The binder covers a largely helical surface of a bacterial anti-sigma factor antagonist, where a leucine-rich patch lies beside serines and charged side chains. The binder itself is a helical miniprotein of 77 residues.

Target sequence: MDIRIEQRDDTTVVGITGQLLLENRQELKDRVLEEVQHGRRRFLIDFQQTSYIDSSGLGALVSAAKRIREAGGEIFIANLNPDLRTLFSLTRLDLLLPDVYDDGGDASTRVPAVPRPAQPSGKGSAEMPRPSDEARP

Starting binder sequence: MAEATALVWVAWDDNATIPKAEKTAIRMLVVYAQILKELNENGSLSGKERREMRMMLGLIKSGYVLLQDKIEELRNQ

Predicted structure:
């Protein structure tokens, strides 16, 4: 598992590659805390290259979100694959961690400098799309 | 499934006490068995419902492992 941090305007983009599991979840928690301690307050977790998350990985996301919000910040997510979207729905994480592209509307009103989804333009254009249309079982 | 979700959220709680974590772990085993029984015996479940129940079994299983790991850490402090 690899974590990549990129600063996009006022937003810290956290890219997670591979699988987020018990053995590596602490790395995510530590990297987010480090960014908060450096004064970052607006976060986007990008799951574009994330293949799997177990219960401990989901718990690490919850912990990271709590730390960000305790500091007065905000956290968003993007680019869940269909299986991950189902996991977030089953656990009600979709209510805690807003998907910037979830409603198919203008996602830029939430996090203006987020990575564009694979289908459409993501820079706050009026043609902002749904996150994915292949989430059907 | 609502109870299963609640148990998984307790496993994610960084401030859980050992008694609460142990009670939750026992309840996870019970709920795991209940969901597995439902999968095996309920012929009326849709394919989507079955897939979601199997995903929840996976979450309970990994949540149980996480919770046991946390209990062991707390006992060794």
């Amino acid at each position: 598992m690899d974590i990549r941090i990129e600063q996009r305007d006022d937003t810290t983009v956290v890219g997670i590659t591979g699988q987020l599991l018990l053995e590596n979840r602490q790395e995510l928690k530590d990297r987010v805390l480090e960014e908060v301690q450096h004064g970052r307050r607006r976060f986007l977790i990008d799951f574009q290259q994330t293949s799997y998350i177990d219960s401990s990985g989901l718990g690490a996301l919850v912990s990271a979100a709590k730390r960000i919000r305790e500091a007065g910040g905000e956290i968003f997510i993007a680019n869940l694959n269909p299986d991950l979207r189902t996991l977030f729905s089953l656990t009600r994480l979709d209510l805690l961690l807003p998907d910037v592209y979830d409603d198919g509307g203008d996602a830029s009103t939430r996090v203006p400098a987020v990575p564009r989804p694979a289908q459409p333009s993501g820079k706050g254009s009026a043609e902002m799309p749904r996150p994915s249309d292949e989430a059907r079982p | 499934m609502a109870e299963a979700t609640a148990l998984v959220w307790v496993a994610w709680d960084d401030n859980a006490t050992i008694p609460k974590a142990e009670k939750t772990a026992i309840r996870m085993l019970v709920v795991y068995a209940q969901i597995l029984k439902e999968l095996n015996e309920n012929g009326s479940l849709s394919g989507k419902e079955r897939r979601e129940m199997r995903m929840m079994l996976g979450l309970i299983k990994s949540g149980y492992v996480l919770l046991q790991d946390k209990i062991e850490e707390l006992r060794n402090q």

At the start, Thr5, Trp9 and Trp12 of binder helix 1 meet a patch that includes target Val62, Thr91 and Leu93, and Asp14 in the following loop reaches target Lys29 and Ser63. Binder helix 3 runs from target Asp83, Leu87 and Leu90 to target Ser55 and Ser56. All structures here are predictions, and every effect on binding is computed from them rather than measured. Each trial mutates the best design so far, the incumbent, and is compared with it.

## Trial 1: D69H

With D69H, in helix 3, predicted affinity increases greatly. The aspartate only grazes target Leu22, whereas the histidine rests against it, and binder Met55 gains contact with target Leu87. A flat, largely uncharged ring probably suits a leucine neighbour better than a carboxylate does. This variant becomes the incumbent.

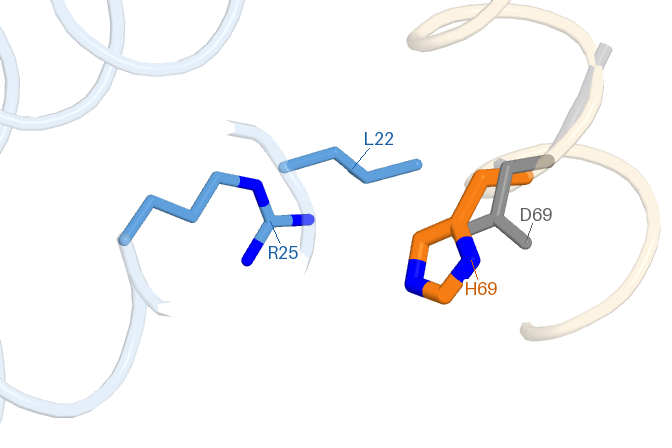
D69H beside target Leu22 and Arg25, with the old side chain in gray, the new one in orange and target residues in blue. Throughout, dashed lines are the polar contacts of just the one model drawn; the description keeps to bonds found in a majority of the models.

## Trial 2: H69G

H69G is predicted to be strongly deleterious. Without a side chain, position 69 loses its hold on target Leu22, and binder Met55 also parts from target Leu87. The result supports the inference that covering Leu22 is worthwhile, and that merely removing the original charge is not enough. His69 stays.

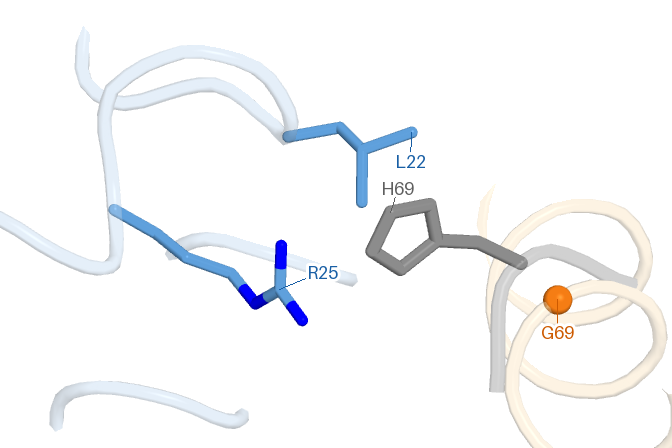
H69G, shown with target Leu22 and Arg25.

## Trial 3: G63A

The helix 3 mutation G63A is predicted to be neutral. Glycine and alanine both make only marginal contact with target Ser55. Alanine generally stabilizes helices better, but here its methyl group seems to be accommodated without adding anything to the interface. The incumbent keeps Gly63.

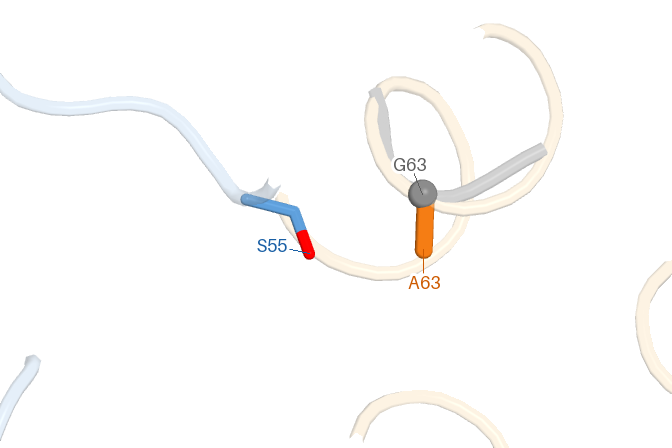
G63A next to target Ser55.

## Trial 4: A16V

A16V, in the loop after helix 1, is predicted to improve binding. Neither residue makes a persistent contact with the target, so the contacts do not explain the gain. The branched valine might restrict the loop that carries binder Asp14, but this is conjecture. Val16 is carried forward.

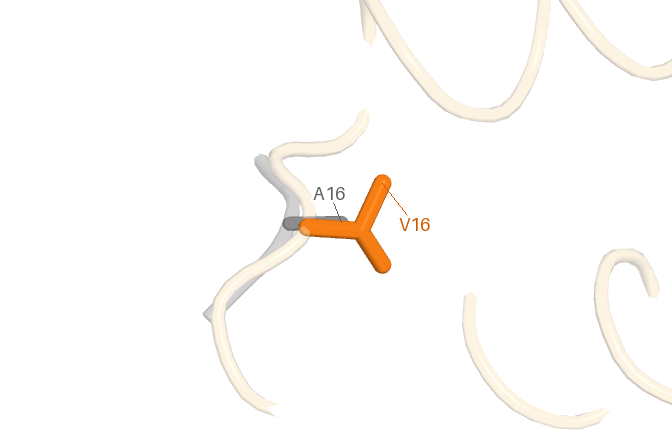
A16V, with no target residue near enough to be drawn.

## Trial 5: H69W

Predicted affinity decreases with H69W. Tryptophan keeps the contact with target Leu22 and extends to target Arg25, so it touches more of the target while faring worse. Its fused rings may be too bulky to sit as comfortably as the smaller histidine, which is retained.

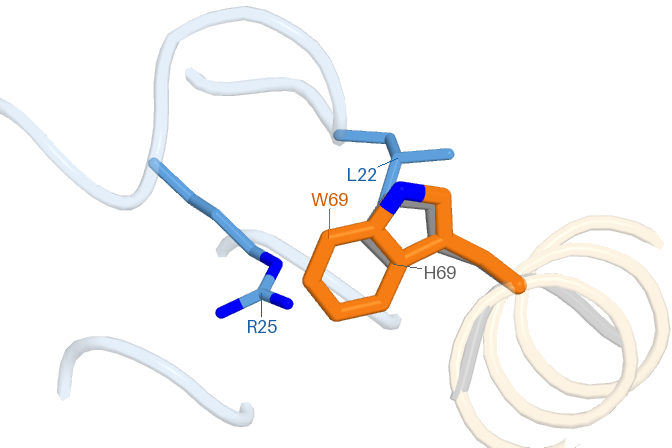
H69W near target Leu22 and Arg25, with the old binder laid onto the new pose.

## Trial 6: G63L

G63L is predicted to impair binding severely. Leucine presses against target Ser55, which glycine scarcely reaches, and binder Trp12 and Ser62 each lose hydrogen bonding to that serine. Ser62 also leaves target Asp54. New contacts from binder Thr5 to target Arg92 and binder Met56 to target Leu90 do not compensate. Since alanine is tolerated, the likely problem is crowding by a larger side chain. Gly63 remains.

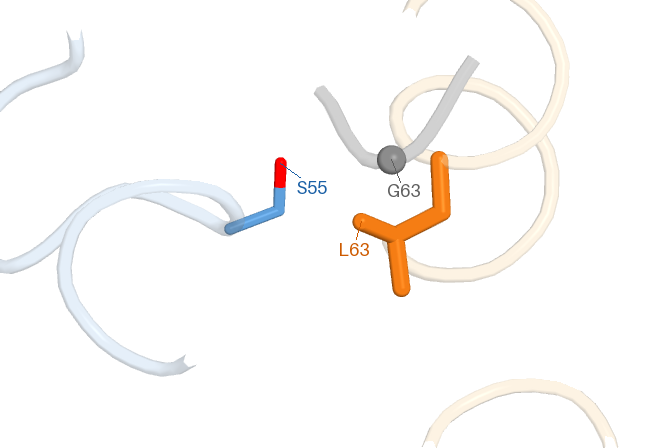
G63L, shown with target Ser55.

## Trial 7: W12M

W12M, in helix 1, is predicted to boost binding. Tryptophan hydrogen-bonds to the side chain and backbone of target Ser55 and touches target Leu58, Gly59, Val62, Thr91 and Leu93. Methionine keeps only Leu58 and Gly59. Meanwhile, binder Ser62 and the backbone of binder Leu59 form new hydrogen bonds to Ser55, replacing the packing of those residues against it.

The slimmer, flexible methionine may let helix 3 settle into a better polar arrangement, outweighing the contacts lost at position 12. Met12 joins the incumbent.

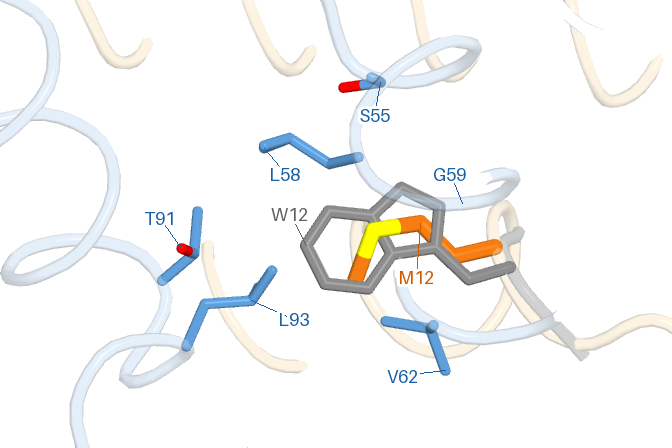
W12M among target Ser55, Leu58, Gly59, Val62, Thr91 and Leu93.

## Trial 8: L66Q

With L66Q, in helix 3, predicted affinity decreases sharply. Both side chains lie against target Ser56, and glutamine adds a hydrogen bond to it. An amide must shed water to enter an interface, and the new bond probably repays neither that cost nor the loss of leucine's nonpolar surface. Leu66 is kept.

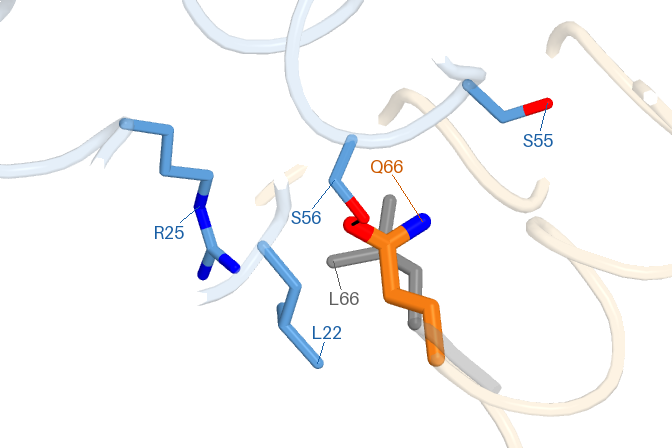
L66Q with target Leu22, Arg25, Ser55 and Ser56.

## Trial 9: H69M

H69M is predicted to diminish binding. Methionine contacts target Leu22 just as histidine does, so the contacts alone do not separate them. A flexible chain may cover the leucine less effectively than a compact, rigid ring. The incumbent is unchanged.

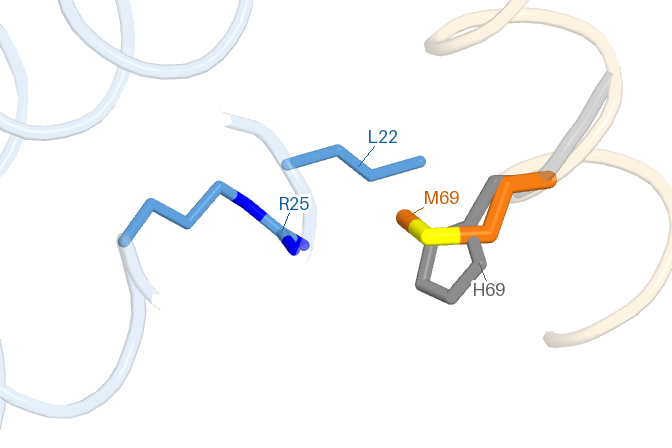
H69M beside target Leu22 and Arg25.

## Trial 10: N15E

The loop mutation N15E leaves predicted affinity about the same. Asparagine only brushes target Lys66, while glutamate forms a salt bridge with it. Ion pairs exposed to water often yield little net benefit because both partners are already well solvated, which may be the case here. Asn15 stays.

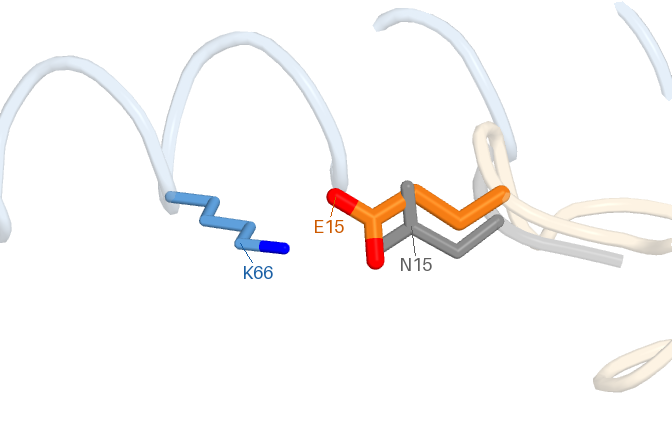
N15E and target Lys66.

## Trial 11: E52W

E52W, in helix 3, is predicted to have little effect on binding. Tryptophan leans on target Leu90 as glutamate does, while binder Met55 loses its contact with that leucine. The large ring may simply trade one contact for another, and it is not adopted.

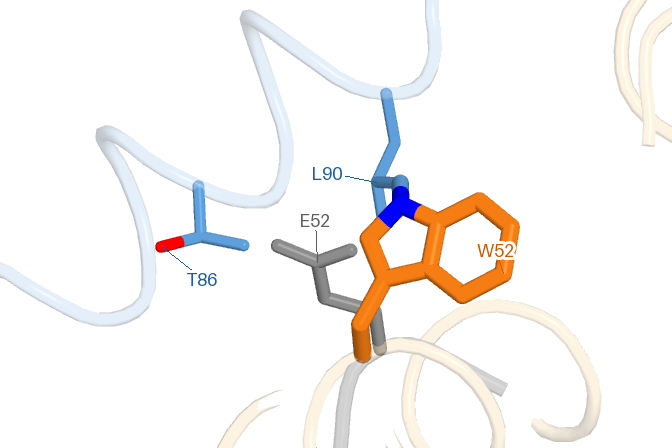
E52W near target Thr86 and Leu90.

## Trial 12: H69Y

H69Y is predicted to be neutral. Tyrosine preserves the contact with target Leu22, suggesting that another single aromatic ring can do the work of histidine. With no clear advantage to the exchange, the incumbent retains His69.

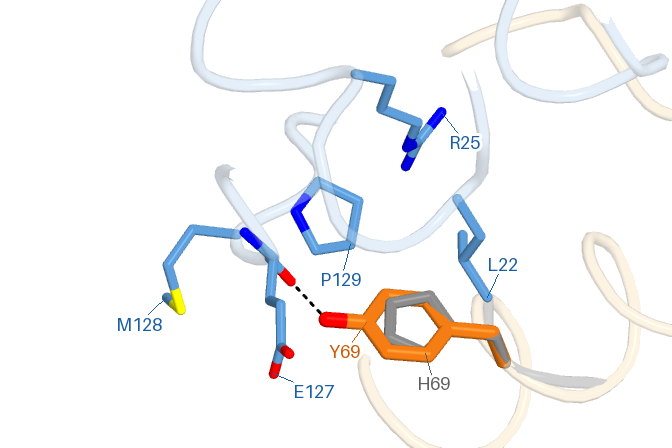
H69Y with target Leu22, Arg25, Glu127, Met128 and Pro129, the old binder being laid onto the new pose.

## Trial 13: V65E

V65E, in helix 3, is predicted to be deleterious. Valine makes glancing contact with target Leu22, and glutamate finds no lasting partner on the target. So small a change in contacts explains little, although a negative charge may be unwelcome near this leucine, as aspartate seems to be at binder position 69. Val65 is kept.

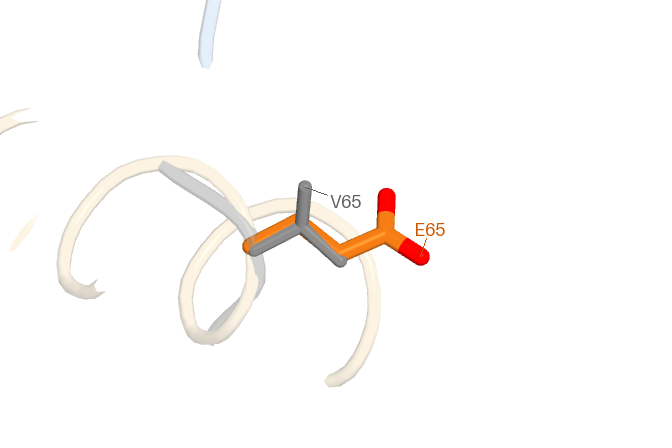
V65E, with the old binder laid onto the new pose and no target residue close enough to draw.

## Trial 14: D14I

D14I is predicted to diminish binding drastically. In the incumbent, this loop aspartate forms a salt bridge with target Lys29 and a hydrogen bond with target Ser63. An isoleucine side chain can make neither, and the variant cannot be placed reliably on the target, so its contacts are unknown. Asp14 probably acts as a polar anchor, and it stays.

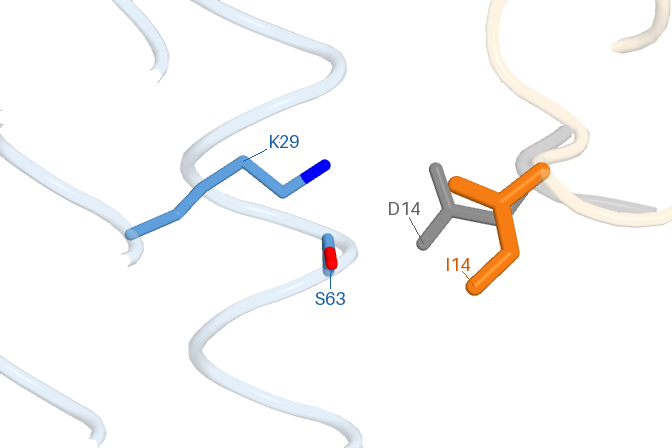
D14I near target Lys29 and Ser63, with the variant laid onto the earlier design's pose.

## Trial 15: M28L

Predicted affinity is essentially unchanged by M28L. The position lies in helix 2, and neither methionine nor leucine engages the target consistently. Exchanging similar nonpolar residues away from the interface plausibly leaves the binding surface intact. Met28 remains.

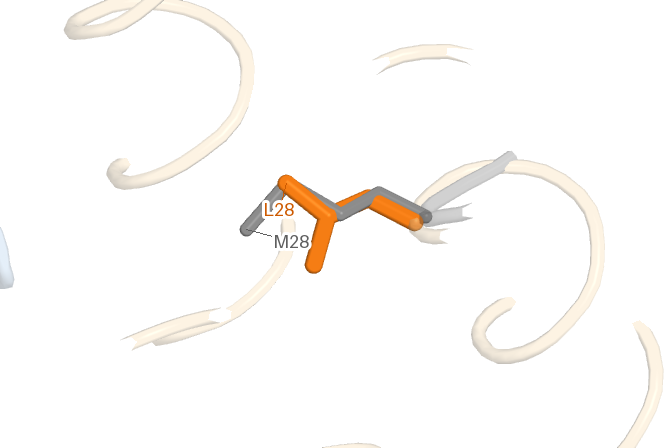
M28L, with no target residue within drawing range.

## Trial 16: H69F

H69F is predicted neither to improve nor to impair binding. Phenylalanine also sits against target Leu22, and its lack of polar ring atoms suggests that shape matters more here than hydrogen bonding. Histidine, tyrosine and phenylalanine perform alike, and His69 continues in the incumbent.

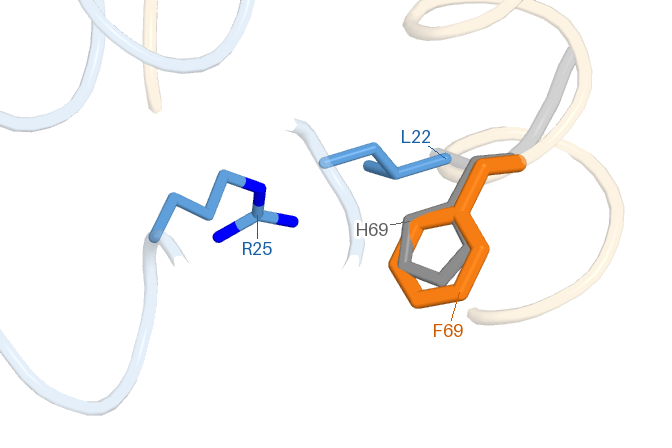
H69F alongside target Leu22 and Arg25.

## Trial 17: E52M

E52M is predicted to be neutral. Methionine takes over the contact that glutamate makes with target Leu90. The negative charge therefore appears dispensable, with the contact perhaps relying on the carbon chain that both residues offer. The incumbent keeps Glu52.

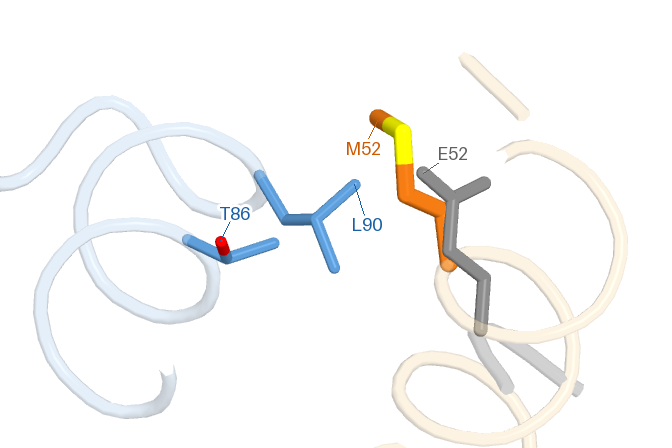
E52M beside target Thr86 and Leu90.

## Trial 18: E52L

With E52L, predicted affinity decreases steeply. The binder shifts on the target, and residue 52 meets target Arg92 and Leu96 instead of Leu90. Binder Thr5 loses its hydrogen bond to the backbone of target Leu90 and its contact with target Thr91, while binder Met55 also leaves Leu90.

Because methionine and tryptophan are tolerated, neither lost charge nor size alone accounts for this. Leucine's particular forked shape may fit poorly, though the cause is uncertain. Glu52 is retained.

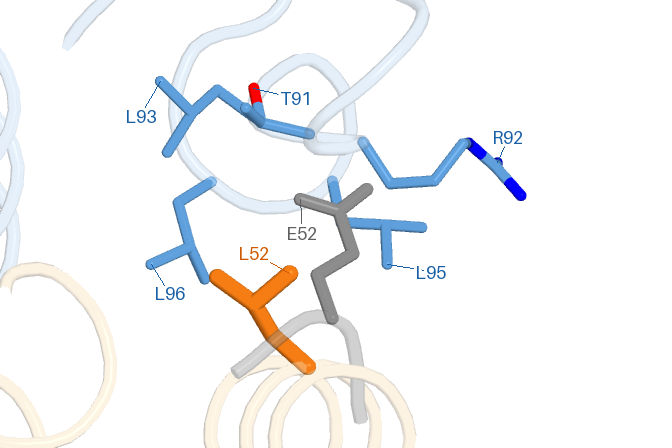
E52L with target Thr91, Arg92, Leu93, Leu95 and Leu96, the old binder being laid onto the new pose.

## Trial 19: L59K

L59K, in helix 3, is predicted to be highly deleterious. Leucine rests against target Leu87 while its backbone hydrogen-bonds to target Ser55. The lysine variant yields no trustworthy binding arrangement, so it has no contacts to compare. Placing a charge against a nonpolar part of the target is the likely difficulty, and Leu59 stays.

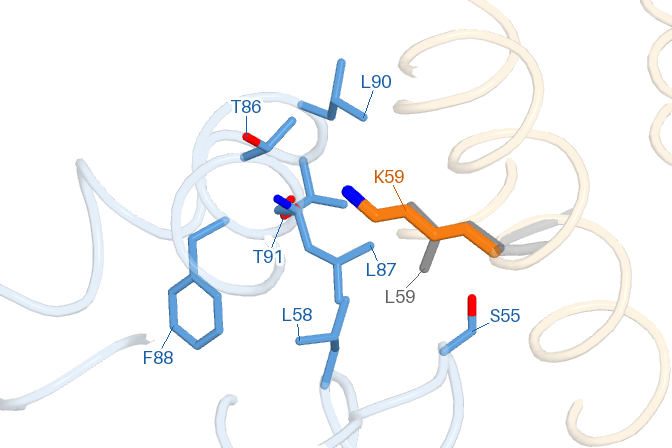
L59K among target Ser55, Leu58, Thr86, Leu87, Phe88, Leu90 and Thr91, with the variant laid onto the earlier design's pose.

## What the predictions favor

The best design of the series is W12M+A16V+D69H. Its predicted binding is far better than that of the starting design, and its interface is modelled with confidence.

Final binder sequence: MAEATALVWVAMDDNVTIPKAEKTAIRMLVVYAQILKELNENGSLSGKERREMRMMLGLIKSGYVLLQHKIEELRNQ

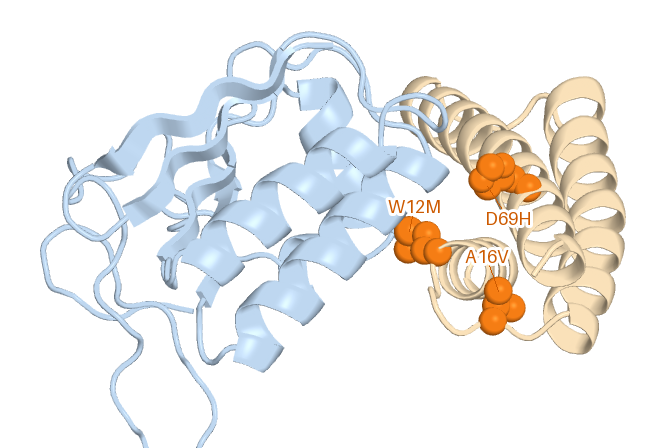
The whole final complex, with the target in pale blue, the binder in pale orange and the side chains that differ from the start as orange spheres.

Along binder helix 3, the predictions favor nonpolar leucines at positions 59 and 66, facing target Leu87 and Ser56, and a single aromatic ring at 69 against target Leu22. The surroundings of target Ser55 appear to need room: glycine or alanine suits binder position 63, and methionine is preferred to tryptophan at 12, with binder Ser62 and the Leu59 backbone supplying hydrogen bonds. In the binder loop, the predictions favor aspartate at 14, paired with target Lys29 and Ser63, and valine at 16, for reasons the contacts do not reveal.

Binder Thr5, Trp9 and Met55 complete the modelled interface around target Leu90, Thr91 and Leu93, although no trial tests them directly. Nearby, binder position 52 accepts glutamate, methionine or tryptophan.

The choices to avoid in the binder, on these predictions, are isoleucine at 14, leucine at 52 or 63, lysine at 59, glutamate at 65, glutamine at 66, and aspartate, glycine, methionine or tryptophan at 69. An extra hydrogen bond, salt bridge or larger side chain does not by itself raise predicted affinity. The modelled target favors well-fitted, uncharged side chains against its leucines, with the polar contacts at its Lys29, Ser55 and Ser63 kept intact.